A tryptophan lies in a loop of the target, a glutathione peroxidase from Alphaproteobacteria, sharing the binding site with an arginine and a phenylalanine. The binder is a nanobody, numbered sequentially along its chain. All structures and binding effects here are predicted by computer, not measured.

Target: MTRKNFRYGAVMAAMGMAGLTMAGTAAMAEPAKTAEATEMVDTAATRFVSIDGEPMSLDAYAGNVVLVVNTASKCGFTPQYEGLQALWSEYQDQGLVVVGVPSGDFADQEFDDNAEVKNFCKLNYGVNFPLTEKTHVVGTEAHPFYDYAQKHLGEDAVPKWNFHKILLNREGVPVKAFNSRVEPQSDELVAAVKAELG

Starting binder: QVQLQESGGGLVQAGGSLRLSCVASGRISSDDAMVWFRQAPGKERKFVAAIVGSTLMYAESVKGRFTISRDNAKNTVHLQMNSLKPEDTAVYYCHSENPDEGANYWGKGTQVTVSS

Modelled complex:
Amino acid sequence: MTRKNFRYGAVMAAMGMAGLTMAGTAAMAEPAKTAEATEMVDTAATRFVSIDGEPMSLDAYAGNVVLVVNTASKCGFTPQYEGLQALWSEYQDQGLVVVGVPSGDFADQEFDDNAEVKNFCKLNYGVNFPLTEKTHVVGTEAHPFYDYAQKHLGEDAVPKWNFHKILLNREGVPVKAFNSRVEPQSDELVAAVKAELG
Amino acid sequence: QVQLQESGGGLVQAGGSLRLSCVASGRISSDDAMVWFRQAPGKERKFVAAIVGSTLMYAESVKGRFTISRDNAKNTVHLQMNSLKPEDTAVYYCHSENPDEGANYWGKGTQVTVSS
Repeated sequence: MTRKNFRYGAVMAAMGMAGLTMAGTAAMAEPAKTAEATEMVDTAATRFVSIDGEPMSLDAYAGNVVLVVNTASKCGFTPQYEGLQALWSEYQDQGLVVVGVPSGDFADQEFDDNAEVKNFCKLNYGVNFPLTEKTHVVGTEAHPFYDYAQKHLGEDAVPKWNFHKILLNREGVPVKAFNSRVEPQSDELVAAVKAELG
Repeated sequence: QVQLQESGGGLVQAGGSLRLSCVASGRISSDDAMVWFRQAPGKERKFVAAIVGSTLMYAESVKGRFTISRDNAKNTVHLQMNSLKPEDTAVYYCHSENPDEGANYWGKGTQVTVSS
């Protein structure tokens, strides 16, 4: 049983396709809208705040393959931003979204000011993909997304360092995690992205 | 447990060269990140160069002038600094990162002063 059934109202399954003719174009409009939103439900696990302070929900990316990467500006792996940008630029037209989640959880290697993070990433690495505000990714204050990912992938989803990567399929389900050592344009990561892109 | 010790800093005239070394006393995998950062007085610590396996990365301000290298047999990383400028004046810190265990270590730093 799926929570998607609440979108068909309280009416029994008899209003499915047969009720579609009675509900006319309104019922037809819901399927197109639901194809992108149904697979990624708006929950605490999907609700971020952008680096600009605006609401940013992963459910807006329903239908896309999403690579979620916890990041930092003062880390030895920070140069991976360049490869993440290149990866996104190459596959964005096929439905890839890269989302950076800046965090100071590992050795306090991130600026406190979100504007400084944004400027640093843009000026030094040309980052144009979406970034969240500075966010906790481990521990009791971790953003609920990380609990969600851990329920699907187990310990593999738990970041152990900066530039850990979690791949979501087009339904918003975590399907694979990658250690910080796995470079954005490595064969391993590219193959996984392409497999989910279909 | 890893301890990092930098050496090779000092006073040098603009246009000159220095070679920094960082010796690790403990187990460092060749796949760990070894990083040089620098910090000028009153400024934040800034990335200079990194080596991870065979991949080399440099801050834009040092590309073409600095070279990072690694001798795994000696647990040592080097920073060859050529064509030094007064703005390169800083304390240089060696840093290691093991993402498999979430472990990282900092050296105590070595002062580099470039006089005009």

Initially, the binder's CDR3 loop meets target W161 and R181, CDR1 reaches target G76, F77 and R181, and CDR2 rests on F77 and P79 in a target helix. Each mutant is built from the template, the best design so far, and compared with it.

## Position 100

Would D100K disrupt binding to the target?

Prediction: Yes, severely. Binder D100, in CDR3, forms a salt bridge with target R181 and a hydrogen bond with target N179. With lysine, no reliable binding pose emerges, probably because an attraction to the arginine becomes a repulsion.

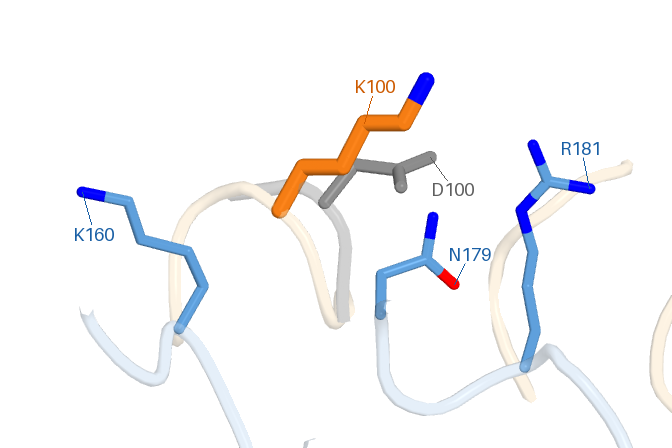
D100K near target K160, N179 and R181, with the old side chain gray, the new one orange and target residues blue. Only one of the repeated predictions is pictured each time, with dashes for its possible hydrogen bonds; a bond that most other predictions lack is treated as absent in the text.

## Positions 98 and 100

Does N98W/D100W weaken or strengthen binding?

Prediction: It weakens it greatly. Both CDR3 residues make polar contacts with target R181, N98 through a hydrogen bond. The mutant has no dependable pose. Two bulky, uncharged rings may suit this polar patch poorly, though their effects cannot be separated.

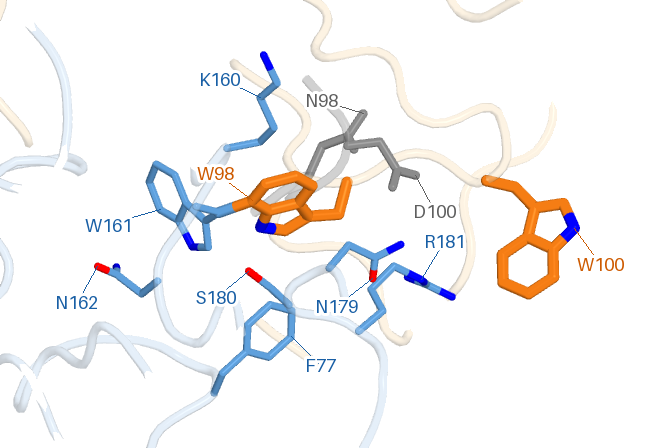
N98W/D100W with target residues including W161, N179 and R181.

## Positions 33 and 54

What happens to binding when the binder carries A33L/S54T?

Prediction: It probably improves. In CDR1, A33 touches target F77, whereas leucine reaches both F77 and G76. Binder F37 also gains contact with G76. The gain comes despite binder D32 and N98 losing their bonds to target R181, and binder V52 leaving F77.

Position 54, in CDR2, has no lasting target contact before or after. Better nonpolar packing by leucine is therefore a plausible cause, but neither change is tested alone. Both enter the template.

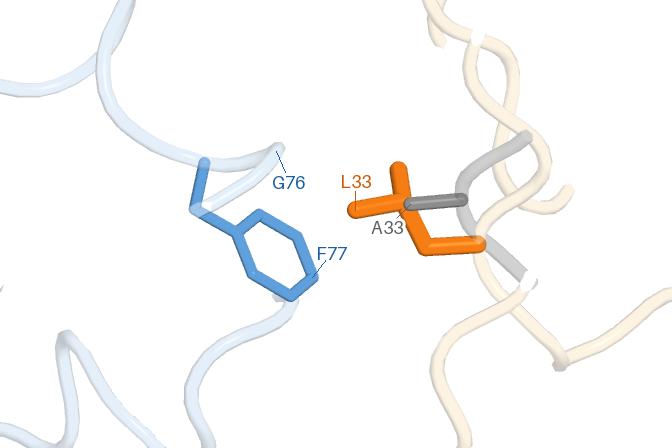
A33L beside target G76 and F77.

## Position 99

Would P99N disrupt binding?

Prediction: Yes, badly. P99, in CDR3, nestles against target F77 and W161, and the asparagine mutant finds no convincing pose. A flexible polar residue likely replaces neither proline's nonpolar surface nor its restraint on the loop.

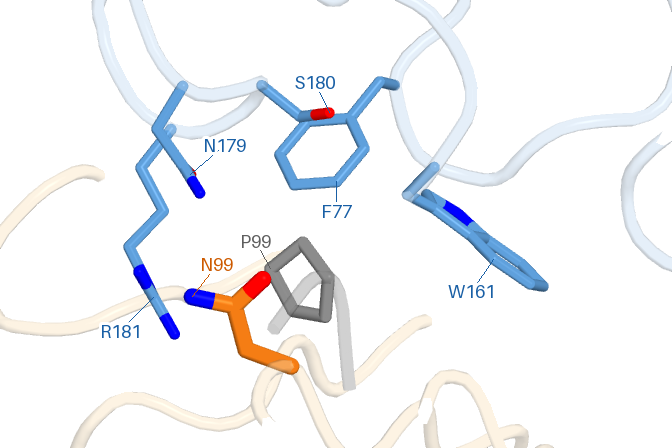
P99N laid onto the template's pose, near target F77, W161 and R181.

## Positions 97 and 100

Does E97K/D100N weaken or strengthen binding?

Prediction: It weakens it sharply, leaving no trustworthy pose. E97, in CDR3, hydrogen-bonds to target W161 and the backbone of target G76, and also lies against W161. Lysine cannot accept those bonds, while asparagine lacks the charge for D100's salt bridge. Either loss could be responsible.

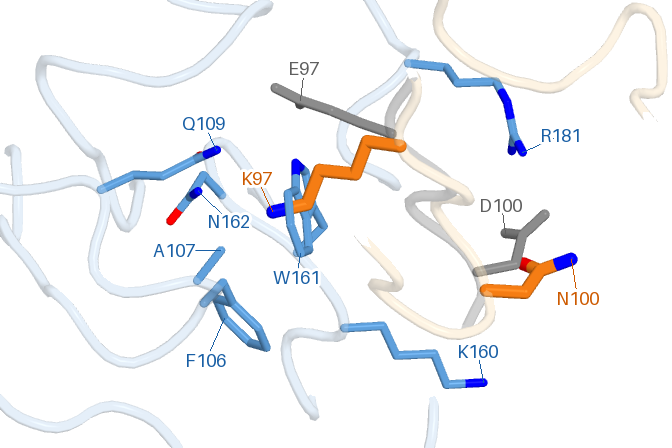
E97K/D100N laid onto the template's pose, near target Q109, W161 and R181.

## Position 102

What happens to binding with G102Q?

Prediction: It probably improves. This CDR3 glycine only grazes target K160 and W161. Glutamine lies against both and hydrogen-bonds to the K160 backbone, apparently using space that glycine leaves empty. Although binder D100 loses its hydrogen bond to target N179, the template now includes G102Q.

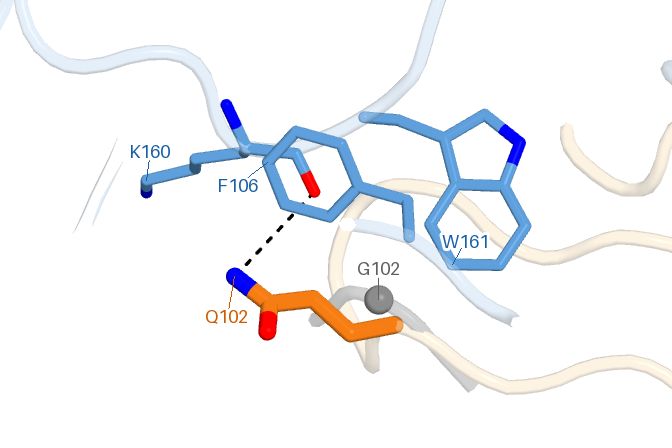
G102Q near target F106, K160 and W161.

## Position 100 again

Would D100Y disrupt binding?

Prediction: Yes, severely, with no reliable pose. Tyrosine can form hydrogen bonds but cannot replace aspartate's salt bridge with target R181. Together with D100K, this suggests that the negative charge matters, though size may too.

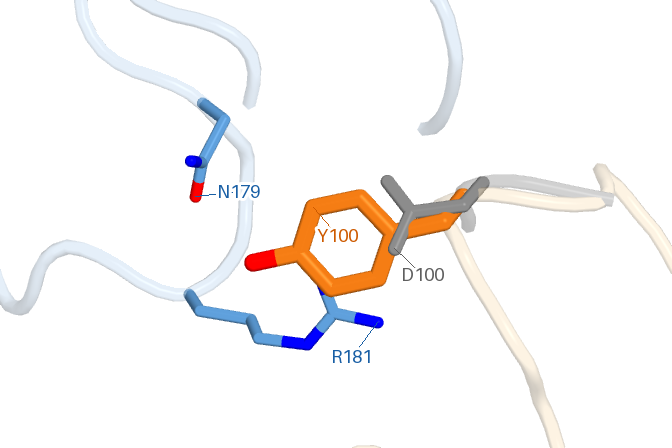
D100Y laid onto the template's pose, near target N179 and R181.

## Position 52

Does V52E weaken or strengthen binding?

Prediction: It weakens it greatly. V52, in CDR2, now rests against target R181. Glutamate might seem a natural partner for arginine, yet the model cannot place this mutant with confidence. The spot may need a compact nonpolar group, and target E183 could repel an acid.

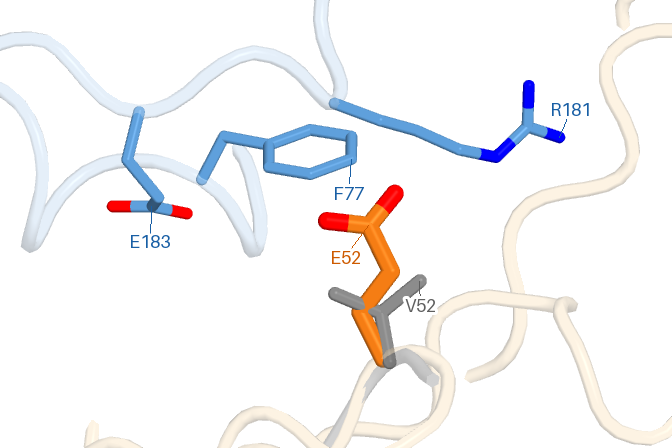
V52E laid onto the template's pose, near target F77, R181 and E183.

## Position 33

What happens to binding with L33M?

Prediction: It probably deteriorates sharply. Leucine covers target G76 and F77, while methionine gives no convincing pose. Both are nonpolar and similar in volume, so leucine's branched shape may be what fits.

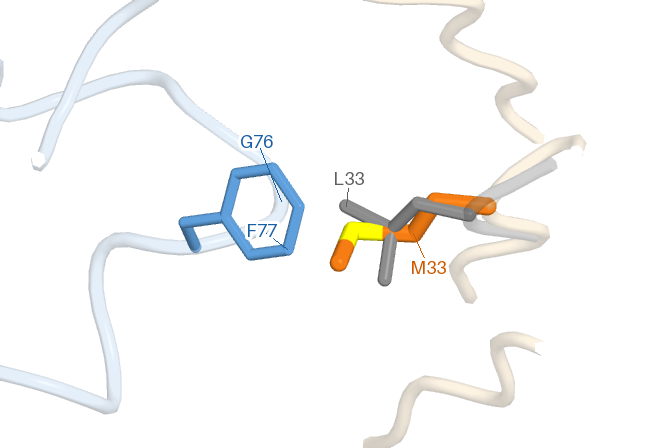
L33M beside target G76 and F77.

## Position 99 again

Would P99V disrupt binding?

Prediction: Yes, greatly. In the current template, proline touches target F77, W161, S180 and R181. Valine keeps all but R181, and an unfavorable approach between binder E60 and target E82 disappears. These modest shifts hardly explain the drop. As with P99N, losing proline's backbone restraint may be the cost.

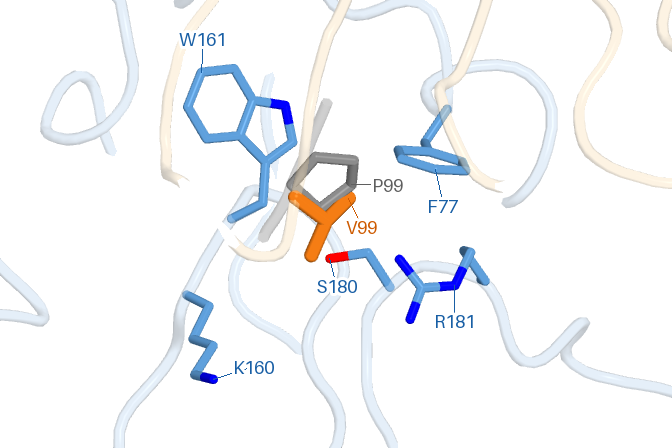
P99V among target F77, W161, S180 and R181.

## Positions 35 and 100

Does V35Y/D100E weaken or strengthen binding?

Prediction: It weakens it severely, and no dependable pose remains. V35, in CDR1, sits against target G76, where tyrosine may be too large. Glutamate keeps D100's charge, but its extra length could misalign the salt bridge with target R181. The pair does not show whether D100E alone is tolerated.

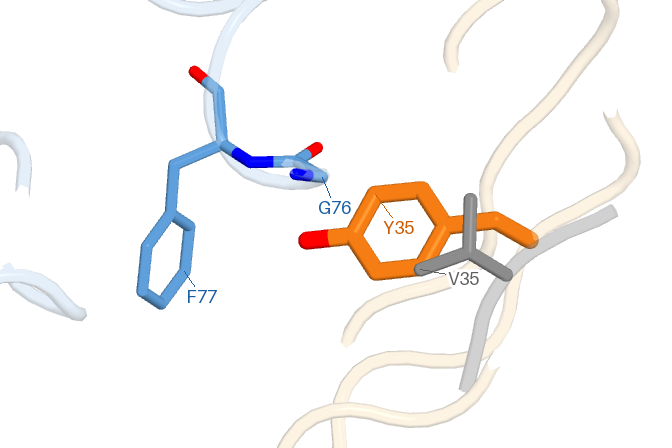
V35Y beside target G76 and F77.

## Position 33 again

What happens to binding with L33Y?

Prediction: It probably deteriorates badly. An aromatic ring might be expected to stack on target F77, but leucine's contacts with G76 and F77 give way to an uncertain pose. Like L33M, this points to a space that is selective about shape.

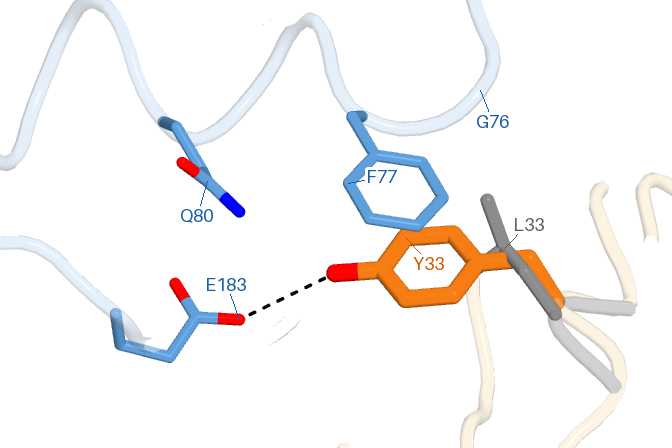
L33Y near target G76, F77, Q80 and E183.

## Position 97

Would E97D disrupt binding?

Prediction: Yes, severely, with no trustworthy pose. Aspartate preserves the charge but is one carbon shorter. It probably cannot reach both the target's G76 backbone and W161 as glutamate does, so charge alone appears insufficient.

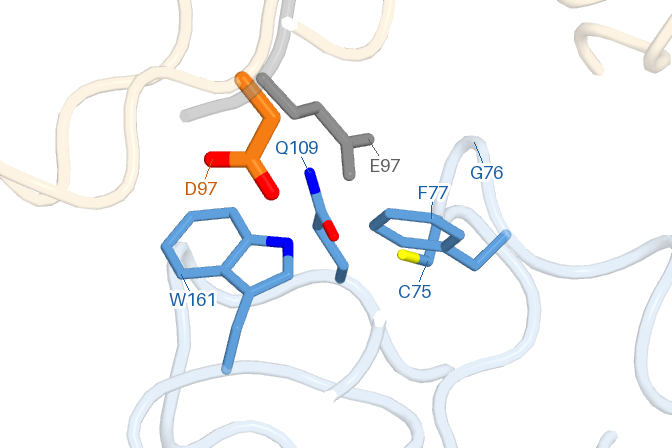
E97D laid onto the template's pose, near target G76, Q109 and W161.

## Positions 33 and 104

Does L33F/N104D weaken or strengthen binding?

Prediction: It weakens it greatly, and the pose becomes unreliable. Phenylalanine may crowd target G76 and F77, where leucine fits. N104, in CDR3, lies against target W161, and aspartate would put a charge beside that ring. L33Y makes the first explanation plausible but does not exclude the second.

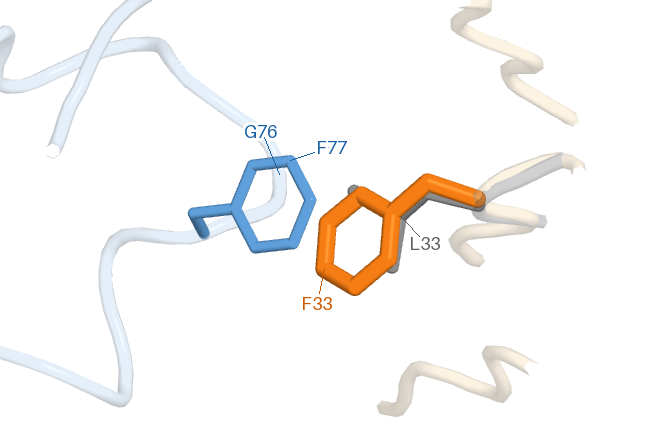
L33F laid onto the template's pose, beside target G76 and F77.

## Position 52 again

What happens to binding with V52Y?

Prediction: It probably deteriorates, though less than with V52E. Tyrosine keeps valine's contact with target R181, touches target F77, and hydrogen-bonds to target E183 and the R181 backbone. These added contacts do not explain the decline. Fitting a larger, more polar side chain here may cost more than they return.

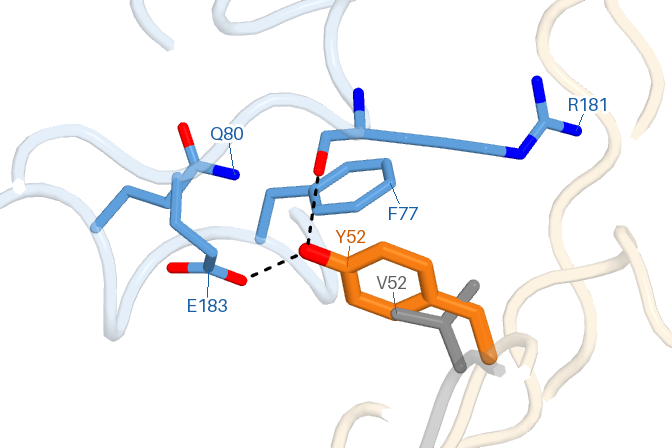
V52Y near target F77, R181 and E183.

## Position 53

Would G53R disrupt binding?

Prediction: No, it enhances binding. This CDR2 glycine has no persistent target contact, whereas arginine lies against target R181. That brings two positive charges together, but arginines can stack their flat ends, and the added packing may outweigh the repulsion. G53R joins the template.

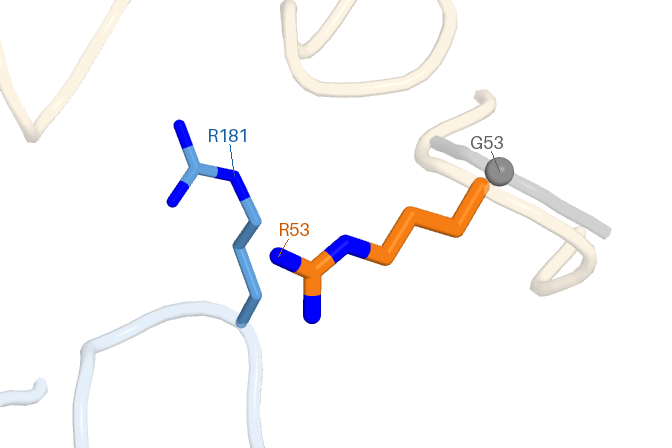
G53R beside target R181.

## What the predictions favor

The best design carries A33L/S54T/G53R/G102Q. It is predicted to bind far better than the starting binder, with a confidently modelled interface.

Final binder: QVQLQESGGGLVQAGGSLRLSCVASGRISSDDLMVWFRQAPGKERKFVAAIVRTTLMYAESVKGRFTISRDNAKNTVHLQMNSLKPEDTAVYYCHSENPDEQANYWGKGTQVTVSS

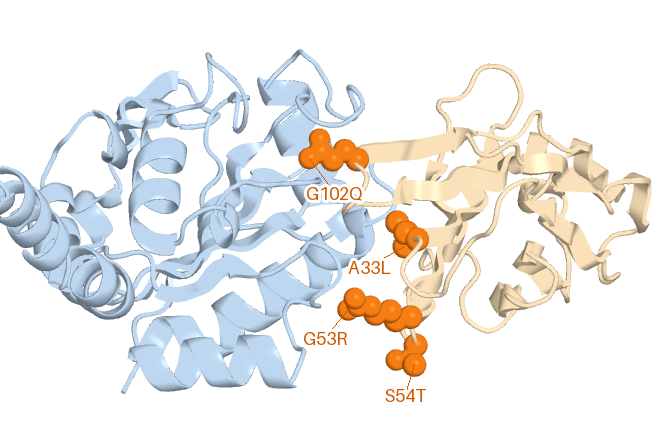
The whole final complex, with the target pale blue, the binder pale orange and side chains that differ from the start as orange spheres.

The predictions favor keeping three CDR3 residues. Glutamate at 97 has the reach to hydrogen-bond with target G76, Q109 and W161. Proline at 99 fits among target F77, W161, S180 and R181, and aspartate at 100 pairs with R181.

Around these, the models prefer aliphatic side chains of a particular shape: leucine at 33 over target G76 and F77, and valine at 52 against target R181. Valine at 35 also stays, though it is never changed alone. Two former glycine positions benefit from longer side chains, with arginine at 53 lying on target R181 and glutamine at 102 on target K160 and W161.

The predictions argue against removing the charge at 100, shortening the acid at 97, replacing the proline at 99, putting methionine or an aromatic ring at 33, and putting glutamate or tyrosine at 52.